The target was the co-chaperone DjlA N-terminal domain-containing protein from a Bacteroidales bacterium.

Target sequence: MANFNQQLVALTLATLRADGKVDAAEVEVIKRVAADLECDATKTTQLLLAENEKQVKCTDIRTYIAEVGKTVENREDKQLIMEACIQVALADKALNTKEVAVLLMVCQALECGLERFICDIAIFAQNDRDIKIDGSDAIFDEDEIIEVEN

Starting minibinder: SKYERRVKKLKKQLEKLEKKIEKLEKEKEETSSKKEKKELQEKIEETWAQYYKVLQKLIYLYANN

Predicted structure:
Amino acid sequence: MANFNQQLVALTLATLRADGKVDAAEVEVIKRVAADLECDATKTTQLLLAENEKQVKCTDIRTYIAEVGKTVENREDKQLIMEACIQVALADKALNTKEVAVLLMVCQALECGLERFICDIAIFAQNDRDIKIDGSDAIFDEDEIIEVEN
Amino acid sequence: SKYERRVKKLKKQLEKLEKKIEKLEKEKEETSSKKEKKELQEKIEETWAQYYKVLQKLIYLYANN
Repeated sequence: MANFNQQLVALTLATLRADGKVDAAEVEVIKRVAADLECDATKTTQLLLAENEKQVKCTDIRTYIAEVGKTVENREDKQLIMEACIQVALADKALNTKEVAVLLMVCQALECGLERFICDIAIFAQNDRDIKIDGSDAIFDEDEIIEVEN
Repeated sequence: SKYERRVKKLKKQLEKLEKKIEKLEKEKEETSSKKEKKELQEKIEETWAQYYKVLQKLIYLYANN
């Protein structure tokens, strides 16, 4: 079945769209990742076109990601898709908060575990020194604690 | 170590924010008022925004260890 290819395209495209529109160079990253996972190139292109039309119209991406992620039953497929989304998000060598938000939505939808999610992203960043994680508030005063209302 | 202390703090903040989101979602489900549902949804989105910032700081610390 081609469920994996559709699931992969949907979640990687949602990740790329975190900041808005997706250009052709970014789409080529998804195609390359899909090919590495042995997805058919023609089918991947067809799915990308259909999926982009759907997501442009989507007003609640969190719910959509949850719905797609729920359909992924195989644990190995979940991890492959999670890693693909991370790879796609880091392709431009930067990670911003909007991308982190969508990656977390994918992680939660696929039930991949928060600690592994954080570690996987960090390992990608450690293995490619050109990758820059947005750290404008990375170093903070020990008195700077986010207050949580009860 | 300072690194380990910061990691523990951020993880604790994530846990608190997760619990706050759960409480707000439950309150939203339990209220019948459209106005209250909208106000709770806005607070939920603000709490998620805080969560993503804390999470990015934790990722930054892991990546630069």

All structures and binding changes here come from a model's prediction and assessment of each variant's interface, not from measurement.

## Mutant 1

Lys11Trp and Glu18Tyr, both in the binder's first helix, improved predicted binding over the starting design, and this mutant became the parent. Lys11 had formed a salt bridge with target Glu115. Trp11 instead lay against target Leu114, Glu115 and Ile118, where its broad ring plausibly buried more nonpolar surface. Position 18 only grazed the target before and after, though this mutant alone could not separate the two mutations.

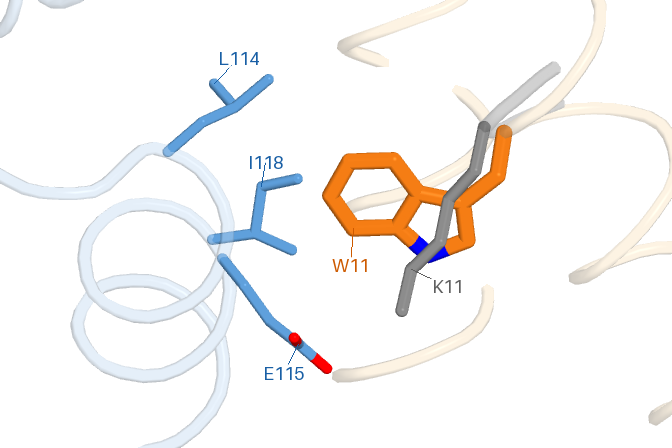
Lys11Trp beside target Leu114, Glu115 and Ile118, with the old side chain in gray, the new one in orange and target residues in blue. Here and below, any dashes link polar atoms that lie close in one sampled model; the text counts only contacts that most of the models share.

## Mutant 2

Arg6Lys with the reversion Tyr18Glu left predicted binding essentially unchanged, so the parent was kept. Neither residue at position 6 held a lasting contact, and position 18 stayed at the fringe of the interface. Since Tyr18 could be given up at no clear cost, Trp11 probably accounted for the earlier gain.

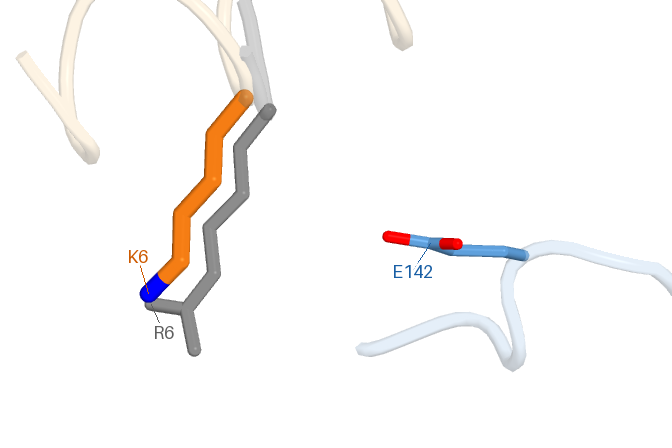
Arg6Lys, shown with target Glu142.

## Mutant 3

Lys23Arg made no appreciable difference to predicted binding and was not carried forward. This first-helix lysine had brushed target Asn150, and arginine settled against it more fully while keeping the positive charge. That extra contact apparently counted for little.

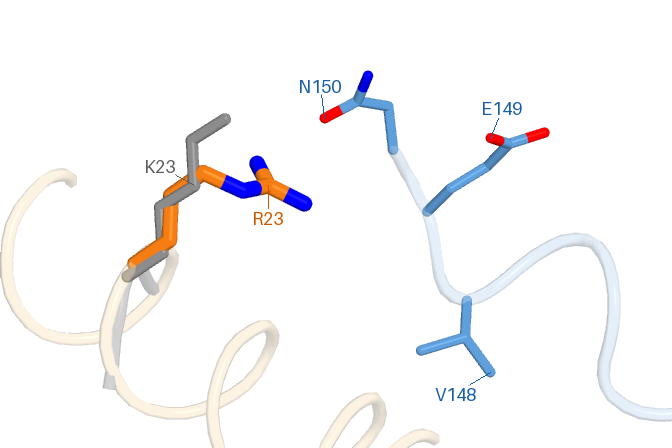
Lys23Arg near target Val148, Glu149 and Asn150.

## Mutant 4

With Lys16Tyr, the design was about as likely to bind as the parent, by the model, and the parent stayed. Lys16 had no stable partner in the parent, whereas the tyrosine reached from the first helix to target Val148. An aromatic ring suits a valine neighbor, but this one seemed too peripheral to matter.

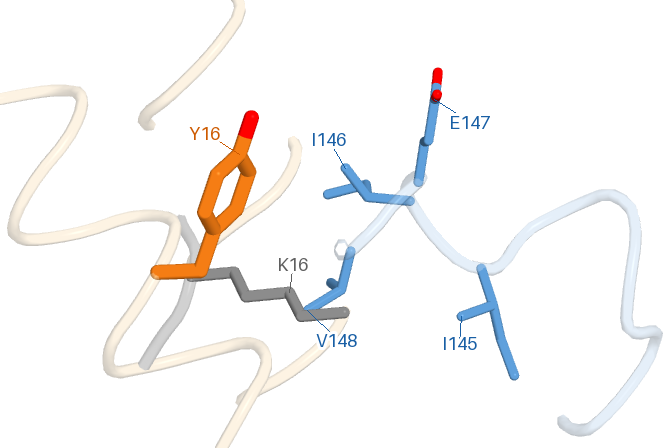
Lys16Tyr alongside target Ile145, Ile146, Glu147 and Val148.

## Mutant 5

Trp11Lys, Ile59Lys and Ala63Leu together sharply reduced predicted binding and were discarded. The model could not place this binder reliably, so only the old contacts offered clues. In the second helix, Ile59 had nestled among target Val100, Ile118 and Ile121, a poor environment for a charge, and Ala63 had sat against target Ala122, where leucine might not fit. The Trp11 ring was gone too, so any of the three could have contributed.

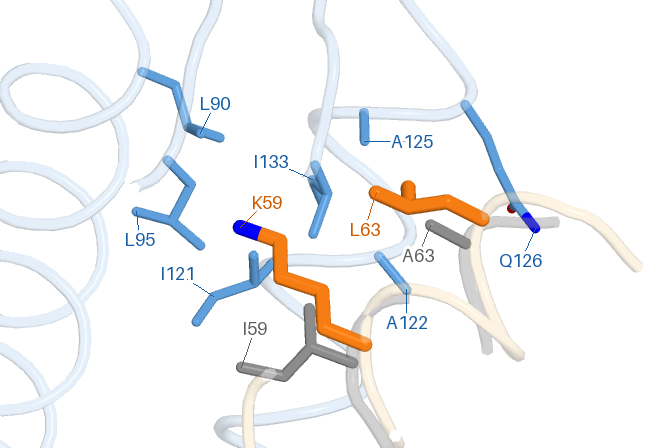
Ile59Lys and Ala63Leu, overlaid on the parent's pose, among target residues including Leu95, Ile121, Ala122 and Ile133.

## Mutant 6

Ala63Gly was predicted to diminish binding, and alanine was retained. Ala63 had rested on target Ala122 and made a hydrogen bond from its backbone to target Gln126, while glycine only skimmed both. Binder Tyr62 also lost its hydrogen bond to target Glu115, and a new contact between binder Val54 and target Phe140 did not compensate. The methyl group probably filled a small space, and glycine may also have loosened the end of the helix.

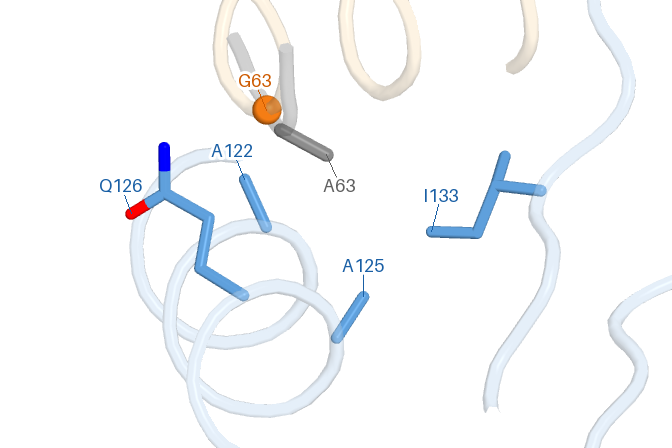
Ala63Gly facing target Ala122, Ala125, Gln126 and Ile133.

## Mutant 7

Combining Tyr52Lys and Gln56His in the second helix made the design far less likely to bind, by the model, and the pair was dropped. No dependable bound structure emerged. Tyr52 had hydrogen-bonded to target Arg62 and covered target Ala101 and Leu104, so lysine would have removed a ring and brought a positive charge near an arginine. Gln56 had hydrogen-bonded to the target backbone at Leu95, Thr97 and Asp134. This mutant could not show which replacement mattered more.

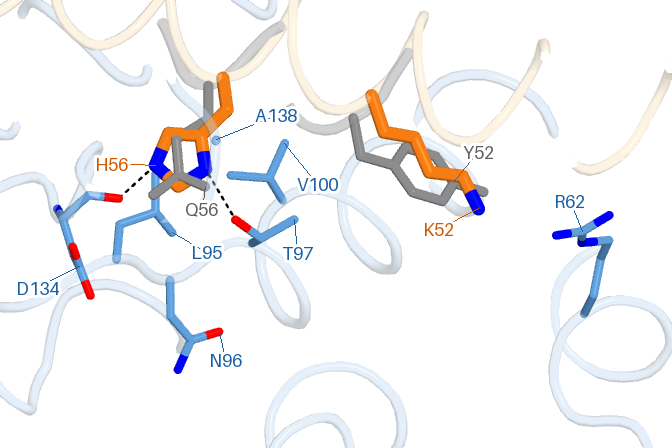
Gln56His and Tyr52Lys with target residues including Arg62, Leu95, Thr97 and Asp134.

## Mutant 8

Lys16Pro, Lys23Pro and Tyr52Leu reduced predicted binding, leaving the parent in place. Leu52 made nonpolar contact with target Val100 and Ala101 but lacked tyrosine's hydrogen bond to Arg62 and its reach to Leu104. Binder Trp48 also left target Arg62, and binder Gln56 lost its bonds to the backbone of target Leu95 and Thr97. Neither proline engaged the target, but both could have destabilized the first helix, so Leu52 was not necessarily responsible.

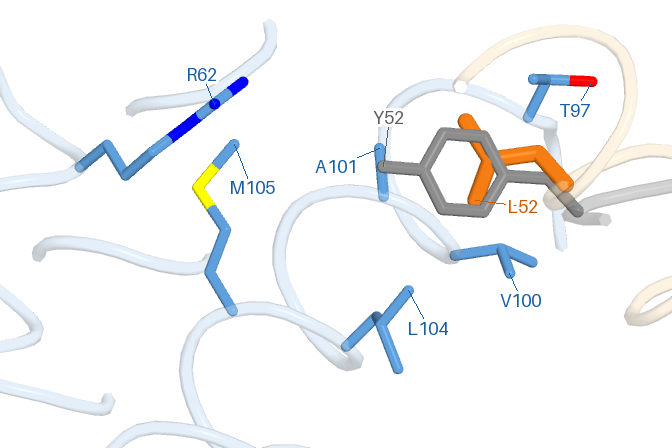
Tyr52Leu amid target residues including Arg62, Val100, Ala101 and Leu104.

## Mutant 9

Lys53Phe plus Leu55Glu was predicted to diminish binding greatly and was not adopted. The model found no convincing placement for the binder. Lys53 had only a glancing contact with target Thr97, but Leu55 had been seated on target Val100, Leu104 and Ile118. A carboxylate in that hydrophobic patch seemed the likelier problem, although neither mutation was tested alone.

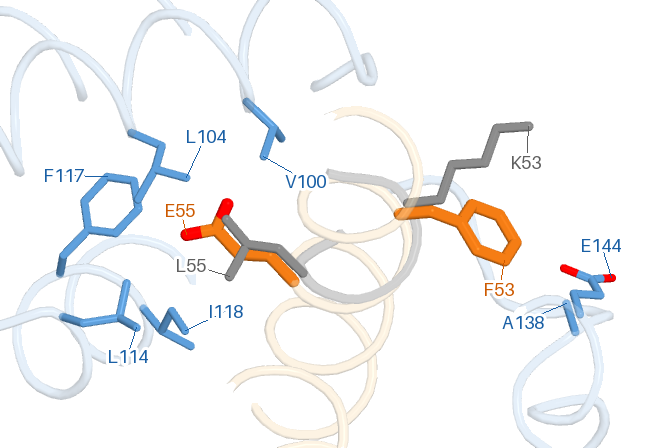
Leu55Glu and Lys53Phe with target residues including Val100, Leu104, Phe117 and Ile118.

## Mutant 10

After Lys26Glu, Trp48Arg and Gln56Ile, predicted binding was about the same, and the parent stood. Position 26 stayed clear of the target. Arg48 still lay against target Arg62 despite their like charges, but lost tryptophan's contact with target Leu104. Ile56 gave up glutamine's hydrogen bonds and leaned on target Thr97, Val100 and Asp134. Unless the mutations offset one another, nonpolar contact could apparently stand in for those bonds.

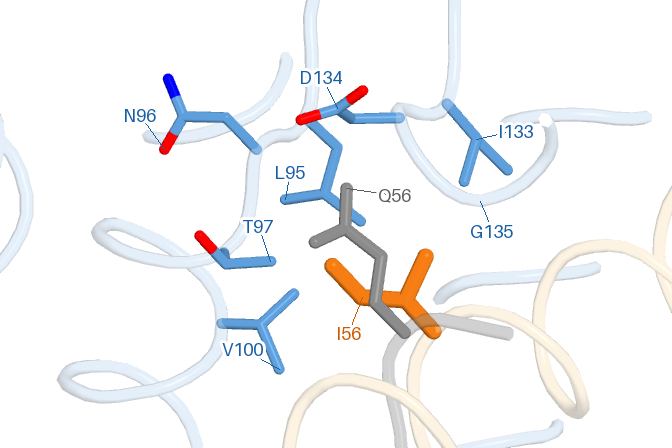
Gln56Ile beside target residues including Leu95, Thr97, Val100 and Asp134.

## Mutant 11

Tyr52Leu, Ile59Val and Ala63Leu left the design much less likely to bind, by the model, and none was kept. The bound position was too uncertain to yield contacts. All three new residues were hydrophobic, which suggested that shape mattered too. Leu52 removed the hydroxyl available to target Arg62, Val59 shortened a side chain in the hydrophobic patch, and Leu63 added bulk opposite target Ala122.

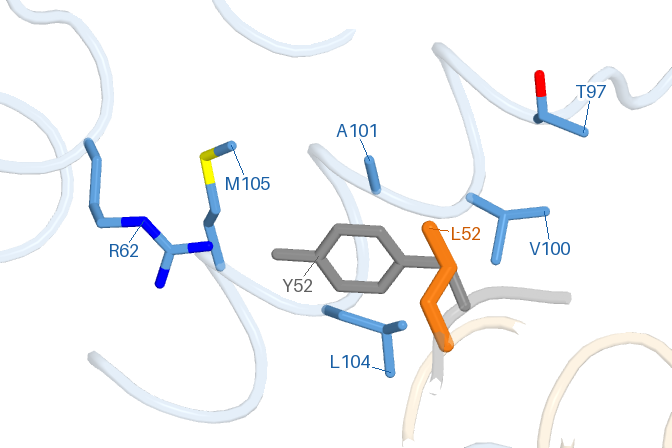
Tyr52Leu, shown with target Arg62, Thr97, Val100, Ala101, Leu104 and Met105.

## Mutant 12

On its own, Gln56His was predicted to boost binding, and this mutant became the parent. Histidine kept hydrogen bonds to target Thr97 and the backbone of target Leu95, but not those to the Thr97 and Asp134 backbone. It stayed against target Asn96, Thr97 and Val100 and also reached Ala138. A flat, polar ring may have offered a better balance of packing and hydrogen bonding here. The result also pointed to Tyr52Lys as the likely cause of the loss in mutant 7.

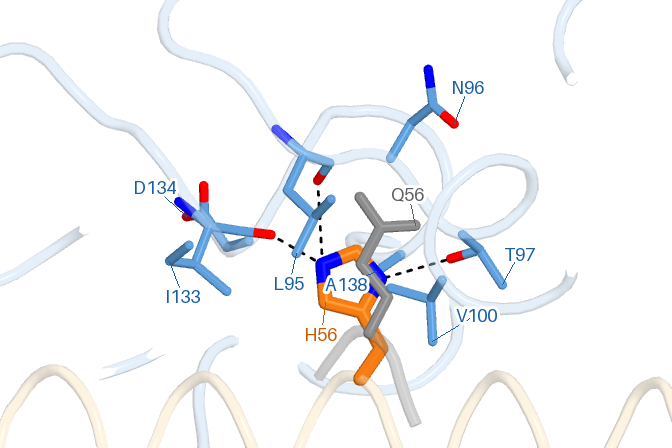
Gln56His among target residues including Leu95, Asn96, Thr97, Val100 and Ala138.

## Mutant 13

Lys19Arg, Lys53Pro and Tyr60Ala made the design more likely to bind, by the model, and all three passed into the new parent. Position 19 had no lasting contact either way. Pro53 fitted against target Thr97 and Phe140, where lysine had only brushed Thr97, although proline usually strains a helix.

Ala60 kept tyrosine's contact with target Ile133, while binder Ala63 now reached that residue and binder Asn64 hydrogen-bonded to its backbone. Removing the bulky ring may have let the helix end settle closer, but no mutation was isolated. Elsewhere, binder Trp48 gained contact with target Leu104, and binder Tyr62 lost its hydrogen bond to target Glu115.

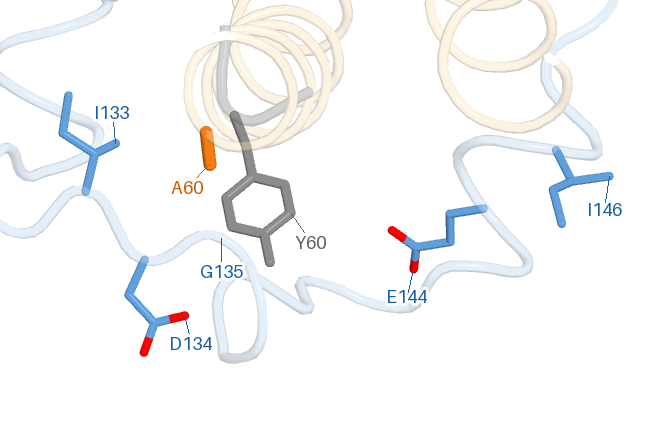
Tyr60Ala near target residues including Ile133, Asp134 and Gly135.

## Mutant 14

With Lys9Trp, Trp11Tyr and Glu45Tyr, predicted binding was greatly reduced, so the parent remained. Trp9 found target Glu142 and Ile145, where lysine had held no stable contact. However, the smaller ring of Tyr11 retained only target Ile118, losing Leu114 and Glu115, and Tyr45 offered nothing in place of Glu45's salt bridge to target Arg62. Either loss, or both, may have outweighed the added contacts.

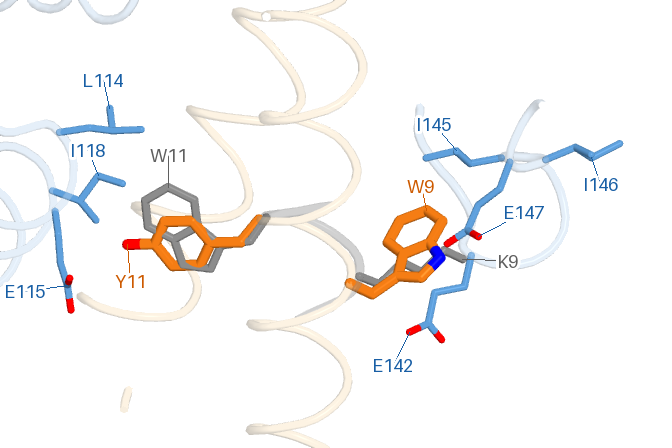
Trp11Tyr and Lys9Trp with target residues including Leu114, Glu115, Ile118, Glu142 and Ile145.

## Mutant 15

Gln50Leu, Ile59Leu and Ala63Leu were predicted to diminish binding severely and were rejected. The model gave no trustworthy arrangement for the complex. In the parent, Gln50 had no regular partner, Ile59 touched target Val100, Ile118, Ile121 and Ile133, and Ala63 met target Ala122 and Ile133. Every mutant carrying Leu63 had fared very poorly, consistent with crowding, but each also changed Ile59, so the two effects could not be separated.

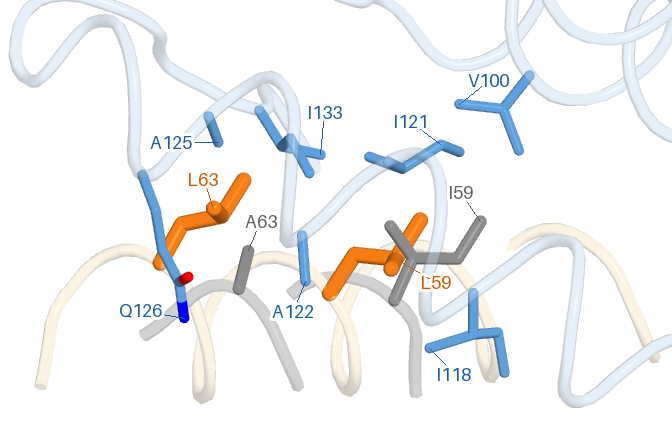
Ile59Leu and Ala63Leu opposite target residues including Val100, Ile118, Ile121, Ala122 and Ile133.

## Mutant 16

Tyr18Leu and Ala49Gln had no clear effect on predicted binding and were set aside. Leu18 lost tyrosine's faint touch on target Gln108, and neither residue at position 49 engaged the target. Both sites appeared to lie outside the working interface.

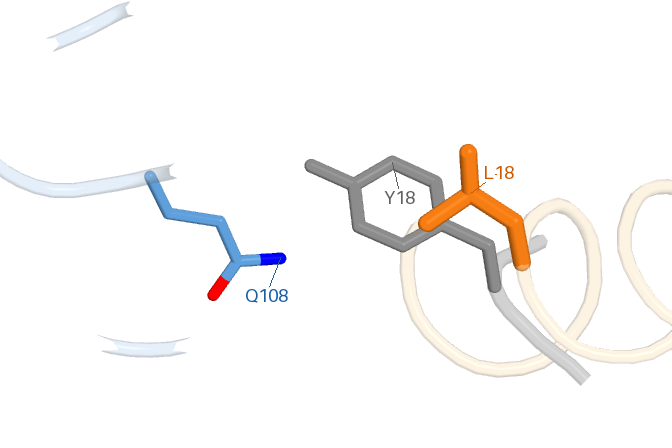
Tyr18Leu, shown with target Gln108.

## Mutant 17

Leu58Tyr lowered predicted binding, and leucine was kept. Both side chains lay against target Ile118, but with tyrosine present, binder Trp11 lost its own contact there. Binder Ile59 also left target Val100, and the backbone of binder Tyr62 lost its hydrogen bond to target Gln126. Binder His56 and Tyr62 gained contacts with target Thr97 and Ala122, respectively, yet the larger ring seemed to disturb its neighbors more than it helped them.

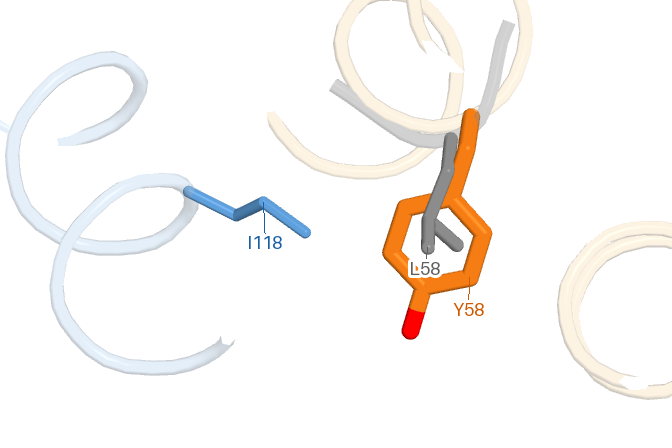
Leu58Tyr next to target Ile118.

## The best design and what the predictions favored

Mutant 13 was the best overall and was far more likely to bind than the starting design, by the model. It carried Lys11Trp, Glu18Tyr, Lys19Arg, Lys53Pro, Gln56His and Tyr60Ala.

Final sequence: SKYERRVKKLWKQLEKLYRKIEKLEKEKEETSSKKEKKELQEKIEETWAQYYPVLHKLIALYANN

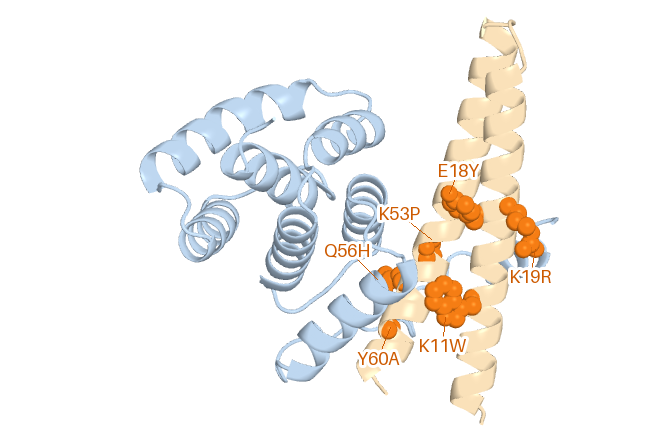
The final complex, with the target in pale blue, the binder in pale orange and side chains that differ from the start as orange spheres.

The predictions favored a closely fitted hydrophobic face over target Val100, Leu104, Ile118 and Ile121, built from aliphatic binder residues Leu55, Leu58 and Ile59 and extended by the broad ring of Trp11. Near target Arg62, they favored tyrosine at binder position 52 and possibly an acid at 45. Histidine did best among the residues tried at 56, as did alanine at 63. Pro53 and Ala60 were favored only as part of a combination.

The predictions argued against charge at binder positions 55 or 59, lysine at 52, tyrosine at 58, and glycine or added bulk at 63, though only Leu58Tyr and Ala63Gly were tested singly. Extra contacts with the target's C-terminal tail, from binder positions 16 and 23, brought no predicted benefit.